# Side-chain replacements in a minibinder against a GLPGLI family protein

The target was a GLPGLI family protein from Winogradskyella, and the sequence used may represent a single domain.

Target sequence: MKSVITLFCITLFMSFGYAQDSSSKSPHYILPEFTEGIILMKDGSKLTEVLNYNALSENFAFKKDDEILAMTQTDIGRIDTVYVSNRKFIRKDGVFLELLMKSEVELYLEHKCNLESSTAASGGYGGTSQTTSGRTVSSIENRGNLYGLELPEMYKVKPIKEYWFYKDDVVTKFKSLSQLKKLYKDRKKDIKTYRKTHDVDTKEPLTIVQLIEHLESDQ

Starting minibinder, 69 residues: PSLMELLEFIVKATGNEELIALMEELKREVTLEIVDRMQQVAVRDLSRFTPEQYEMFFLLSDVILKQSR

The site combined nonpolar and polar surfaces. Binder helix 1 lay against target Leu115, Pro152 and Tyr155, helix 3 met target Thr72, Gln73 and Thr74, and helix 4 crossed target Leu56, Ser57 and Glu58. All structures and outcomes were computed, and none was checked by experiment.

Each design was built from, and compared with, the best one so far, called the reference. Residues below belong to the binder unless assigned to the target.

## The polar patch and the interface rim

The first design changed Asp36 to Asn. In helix 3, the aspartate hydrogen-bonded to the backbone of target Gln73 and Thr74 and to the latter's side chain. With Asn in place, the binder appeared in the model to fall far short of the reference. No reliable binding position emerged. A carboxylate accepts hydrogen bonds through both oxygens, an arrangement the amide probably could not reproduce.

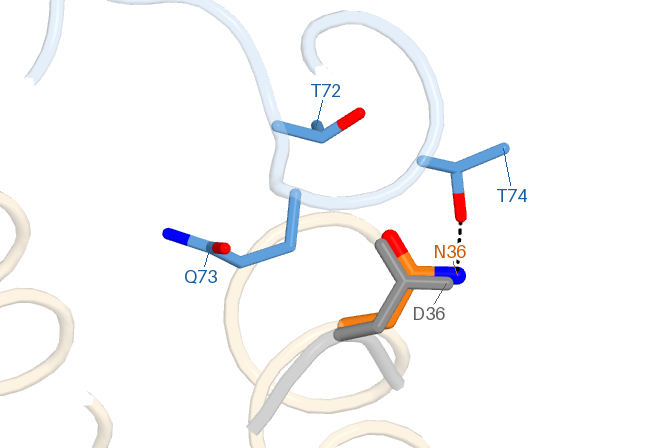
Asp36 to Asn, with the old side chain gray, the new one orange, and target Thr72, Gln73 and Thr74 blue. Dashes in these pictures mark polar contacts in a single prediction; only those that persist from model to model count as bonds in the text.

Pro51 to Trp altered a helix 4 residue that had no consistent target contact. The replacement probably made little difference to predicted binding and was not kept. The binder shifted, and the tryptophan lay against target Glu67 and Leu69, hydrogen-bonding to the glutamate. Added contacts alone evidently did not ensure a gain.

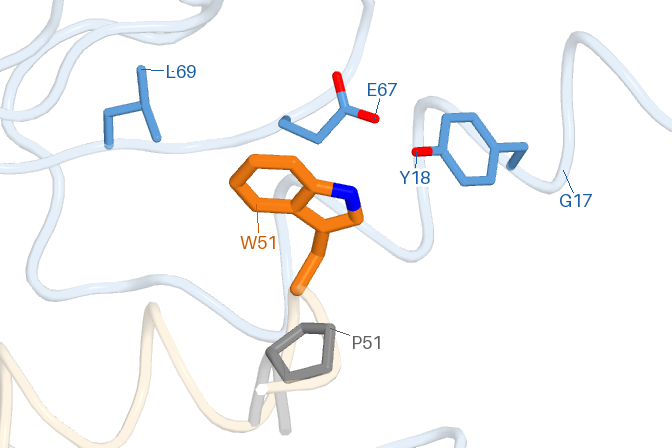
Pro51 to Trp, with target Gly17, Tyr18, Glu67 and Leu69.

## Packing along the helices

Leu6 to Gln in helix 1 was paired with Val63 to Ile in helix 4. The original residues touched target Pro152 and Leu56, respectively. In silico, affinity declined sharply relative to the reference. The complex could not be modelled with confidence. A polar amide may have suited the proline surface poorly, but the larger isoleucine could also have been responsible.

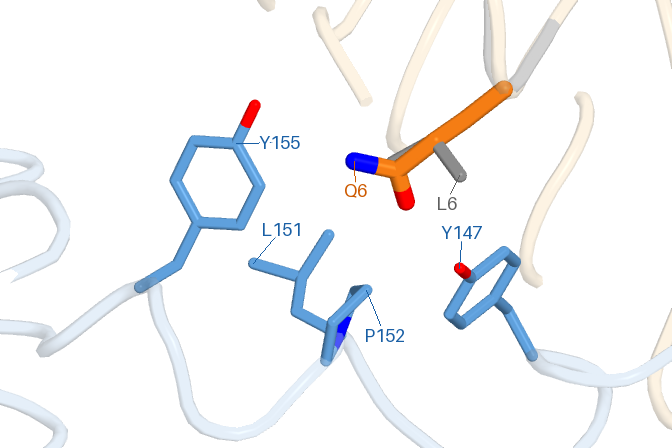
Leu6 to Gln, overlaid on the earlier pose, with target Tyr147, Leu151, Pro152 and Tyr155.

Val43 to Tyr enlarged a helix 3 residue that only grazed target Thr72. When introduced into this binder, it was predicted to impair binding severely. The binder's placement became uncertain. The ring may have been too bulky, although the valine's slight contact offered little explanation.

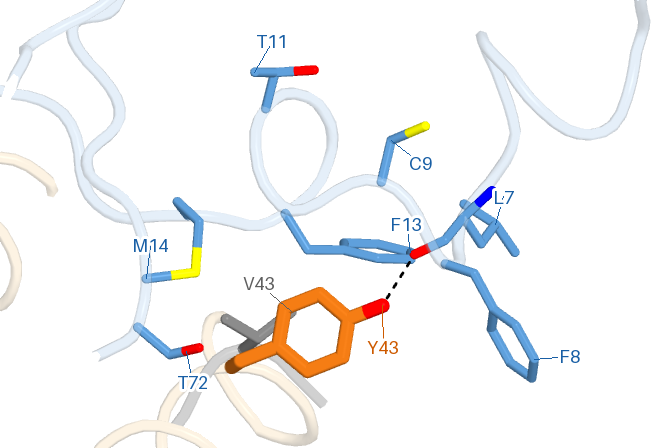
Val43 to Tyr, with target residues including Phe8, Phe13 and Thr72.

Gln40 to Leu changed a helix 3 side chain that rested on target Thr72. With leucine there, the modelled binder appeared to underperform the reference by a wide margin. No dependable complex resulted, suggesting that a polar group suited this threonine-containing surface better.

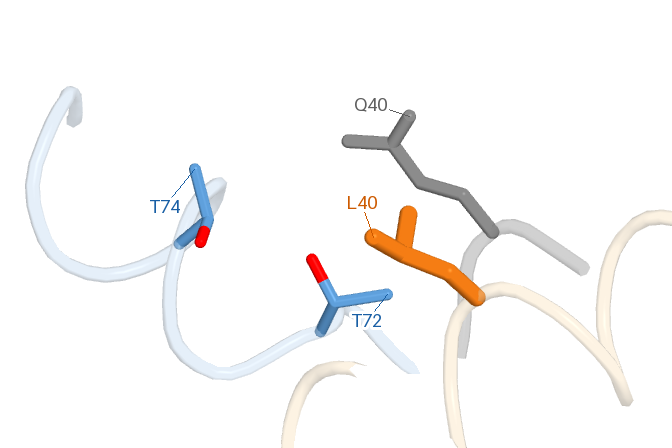
Gln40 to Leu, with target Thr72 and Thr74.

Leu60 to Gly removed a helix 4 side chain that lightly brushed target Leu151. Judging by the prediction, this probably impaired binding greatly. The bound arrangement was unresolved. Because glycine favors helices poorly, the damage may have been to the binder's own fold.

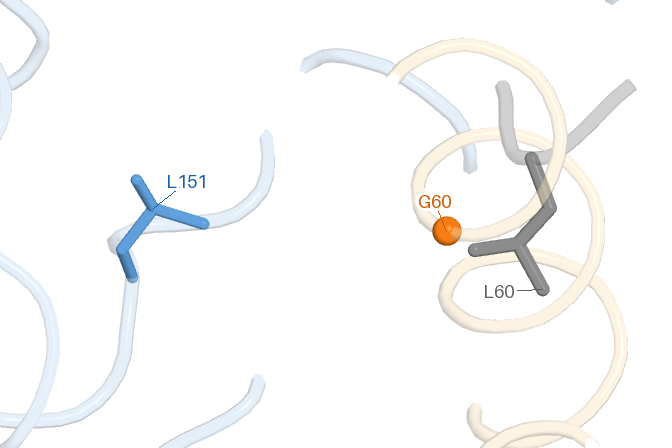
Leu60 to Gly, with target Leu151.

The next design changed Val35 to Trp, at a helix 3 position in marginal contact with target Gln73. Computed affinity fell far below that of the reference. The binder found no convincing position, perhaps because the indole could not fit where valine had.

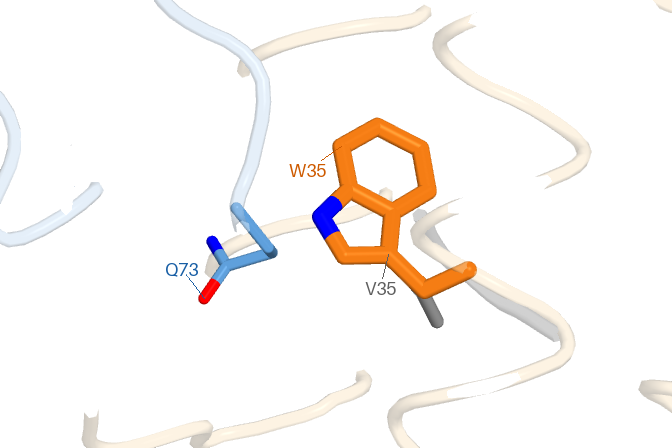
Val35 to Trp, overlaid on the earlier pose, with target Gln73.

Leu3 to Arg altered the helix 1 residue lying against target Leu115 and Tyr155. In this binder, the replacement was predicted to weaken binding greatly, leaving the starting design as the reference. No trustworthy placement was obtained. A charged group was probably a poor partner for these largely nonpolar strand residues.

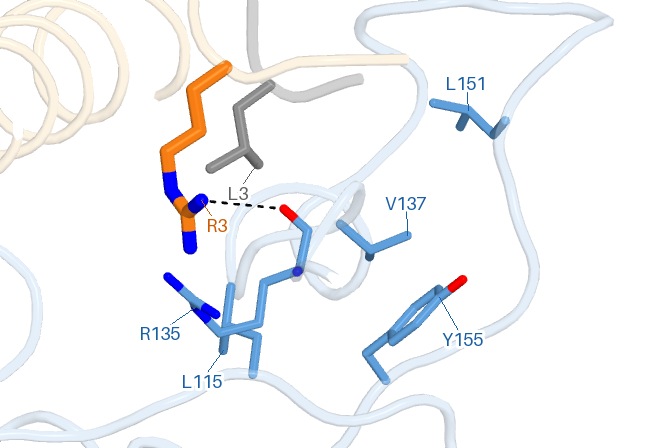
Leu3 to Arg, with target residues including Leu115, Arg135 and Tyr155.

## Helices 1 and 4 and the target loops

Met4 to Ile changed a helix 1 residue with no persistent target contact. With isoleucine in place, the binder appeared to outbind the reference in the prediction, and the replacement was carried forward. Ile4 made no steady contact either, but the binder shifted and Glu55 gained a hydrogen bond to target Tyr29. The benefit was presumably indirect, perhaps arising from altered helix packing.

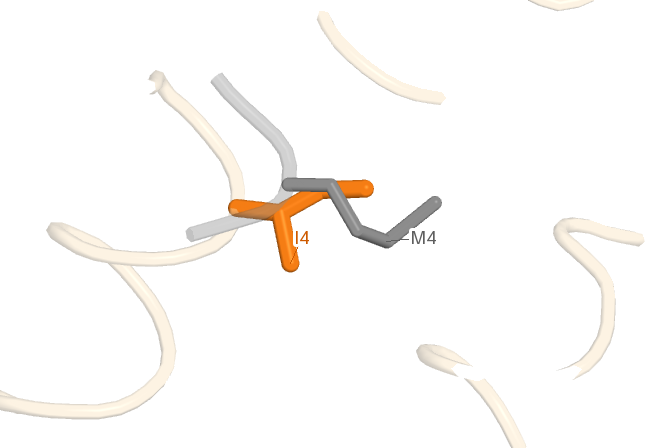
Met4 to Ile, with no target residue near enough to be drawn.

Glu55 to Ala shortened the helix 4 residue that now bonded to target Tyr29 and leaned on target Ile68. This probably impaired binding, according to the model. Alanine lost the hydrogen bond and scarcely reached the isoleucine, suggesting that both the length and the carboxylate of glutamate were useful.

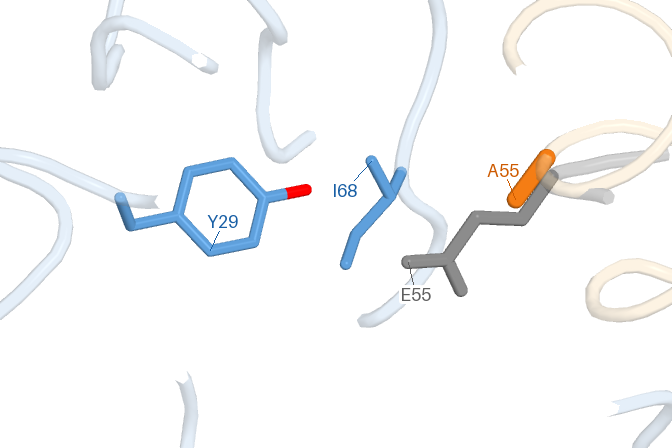
Glu55 to Ala, with target Tyr29 and Ile68.

Asp62 to Ser changed a helix 4 residue that touched target Ser57 and hydrogen-bonded to target Asn59 and Gln73. In silico, affinity improved over the reference, and Ser62 was retained alongside Ile4. Serine kept only the contact with target Ser57, while Gln39 gained a hydrogen bond to target Gln73 and Met56 reached target Leu151. A small neutral residue may have cost less to bury than a carboxylate, outweighing the lost bonds.

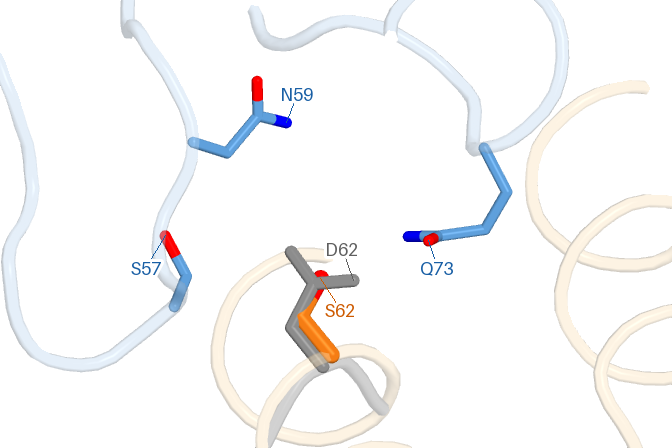
Asp62 to Ser, with target Ser57, Asn59 and Gln73.

Ser62 to Arg then replaced that same serine, seated against target Ser57. When introduced, arginine was predicted to impair binding severely. No well-defined complex emerged, consistent with a position that had little room for bulk or charge.

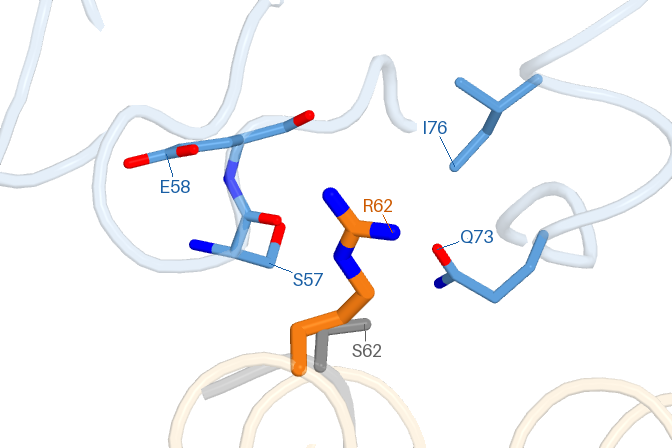
Ser62 to Arg, overlaid on the earlier pose, with target Ser57, Glu58, Gln73 and Ile76.

Glu55 to Ser returned to the residue contacting target Tyr29 and Ile68. With serine in place, the modelled binder appeared to underperform the reference. Ser55 instead touched target Ala19 and bonded to its backbone, while Met56 lost contact with target Leu151. Like alanine, serine was probably too short to preserve the glutamate's interactions.

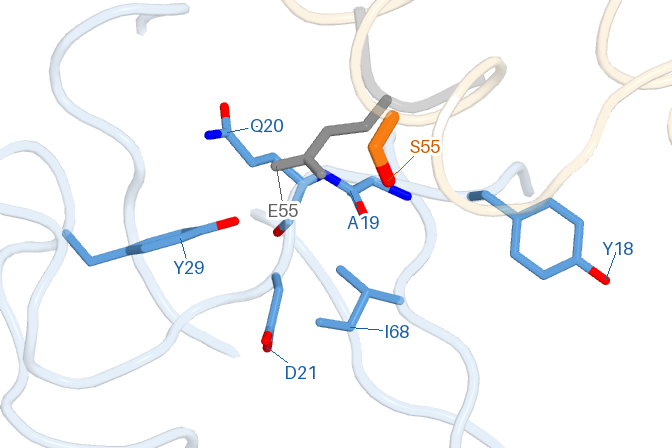
Glu55 to Ser, with target residues including Ala19, Tyr29 and Ile68.

Leu6 to Met was combined with Leu46 to Lys. Leu6 rested on target Pro152, and Leu46, in a loop, on target Leu69. The pair probably improved predicted binding, and both entered the reference. Met6 touched target Pro152 and Tyr155, while Lys46 kept the leucine contact and formed a salt bridge with target Glu67. Met56 lost its contact with target Leu151. Broader nonpolar packing and charge pairing were both plausible benefits, but neither replacement was tested alone.

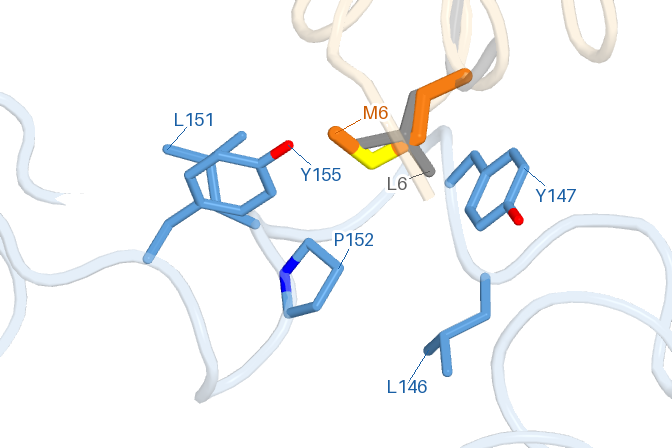
Leu6 to Met, with target residues including Leu151, Pro152 and Tyr155.

## Nonpolar contacts and their borders

Leu65 to Arg changed a helix 4 residue lying against target Gln73. Computed affinity declined steeply relative to the reference. Arginine kept that contact and added a hydrogen bond, and Val43 settled against target Thr72. However, Leu32 lost contact with target Gln73, and Asp36 lost its bonds to the backbone of target Gln73 and Thr74. The new bond apparently came at the expense of a more valuable network.

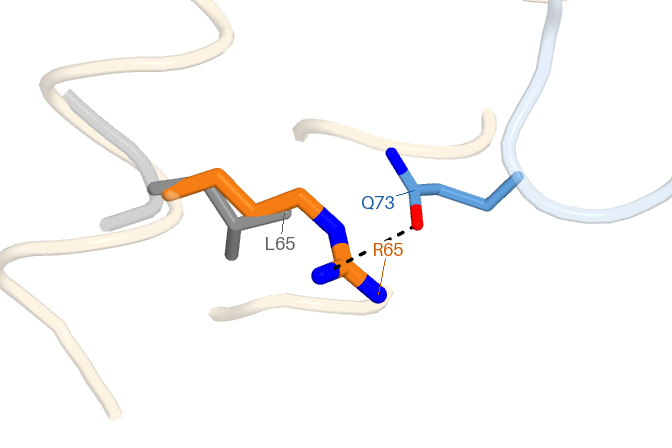
Leu65 to Arg, with target Gln73.

Pro51 to Tyr and Met56 to Tyr were made together in helix 4. In the current reference, Pro51 touched target Glu67, and Met56 lay along target Gly148, Leu149 and Glu150. Introduced jointly, they were predicted to impair binding. Tyr51 bonded to the backbone of target Ile68, and Tyr56 to that of target Glu150. Meanwhile, Glu52, Glu55 and Leu59 lost their respective contacts with target Leu149, Tyr29 and Ser57. One or both rings may have unsettled the helix.

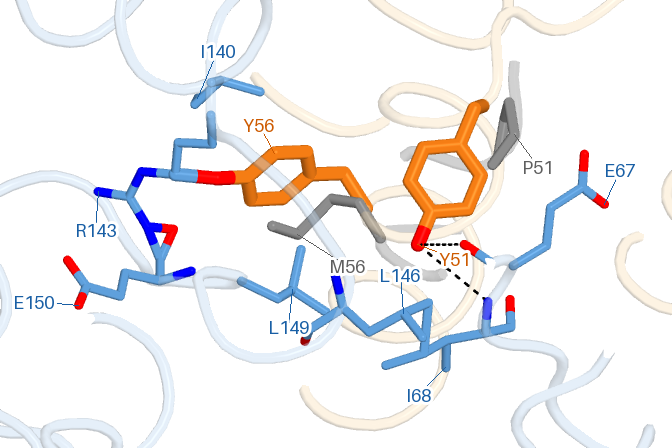
Met56 to Tyr and Pro51 to Tyr, with target residues including Glu67, Ile68, Leu149 and Glu150.

Leu3 to Lys revisited the contact with target Leu115 and Tyr155. With lysine in place, the binder appeared far weaker than the reference in the model. Lys3 kept only target Leu115, and Leu32, Pro51 and Glu52 lost contacts elsewhere. As with arginine, a positive charge seemed ill suited to this nonpolar patch.

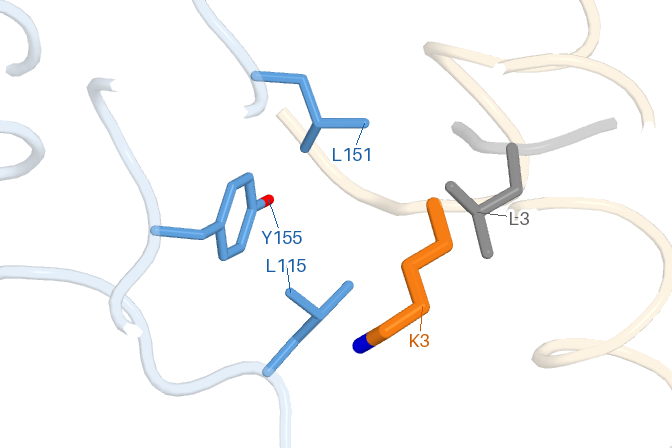
Leu3 to Lys, with target Leu115, Leu151 and Tyr155.

Gln40 to Phe was paired with Glu52 to His. Gln40 rested on target Thr72, and Glu52, in helix 4, on target Gly148 and Leu149. The combination probably impaired predicted binding. Phe40 only skimmed the threonine, His52 had no stable contact, and Glu55 and Leu59 lost their links to target Tyr29 and Ser57. Either replacement could have loosened the fit.

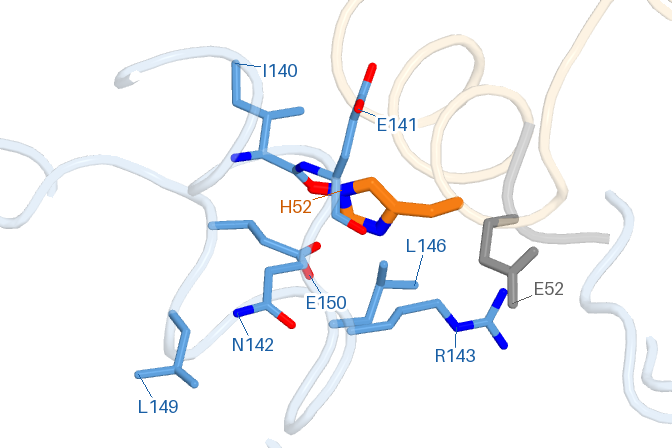
Glu52 to His, with target residues including Arg143, Leu149 and Glu150.

## The interface as a whole

The best design carried Met4 to Ile, Leu6 to Met, Leu46 to Lys and Asp62 to Ser. It was predicted to bind far better than the starting design, with a confidently modelled interface.

Final sequence: PSLIEMLEFIVKATGNEELIALMEELKREVTLEIVDRMQQVAVRDKSRFTPEQYEMFFLLSSVILKQSR

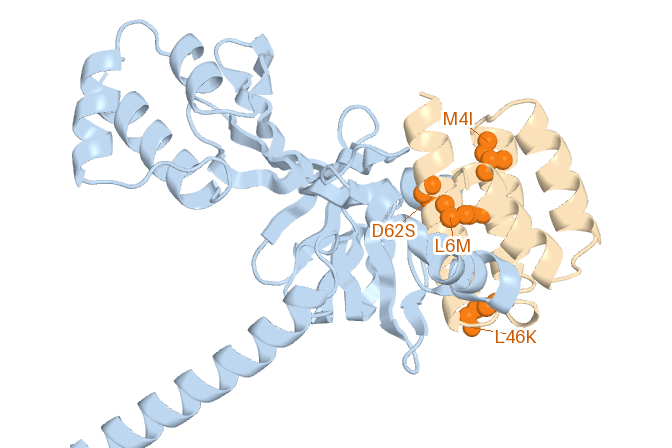
The final complex, with the target pale blue, the binder pale orange, and side chains that differ from the start as orange spheres.

The predictions favored nonpolar side chains at binder positions 3 and 6, facing target Leu115, Pro152 and Tyr155. At target Thr72 to Thr74, they favored the Asp36 carboxylate and the amides of Gln39 and Gln40, flanked by Leu32 and Leu65. Helix 4 did best with a glutamate at position 55 to reach target Tyr29 and a small neutral residue at 62 against target Ser57. Ile4 seemed to help indirectly, while Lys46, opposite target Glu67, was supported only in combination with Met6.

The predictions disfavored positive charge at positions 3, 62 and 65, large rings at 35 and 43, asparagine at 36, leucine at 40, short side chains at 55 and glycine at 60. New hydrogen bonds brought no predicted gain when they displaced those of Asp36 or Glu55.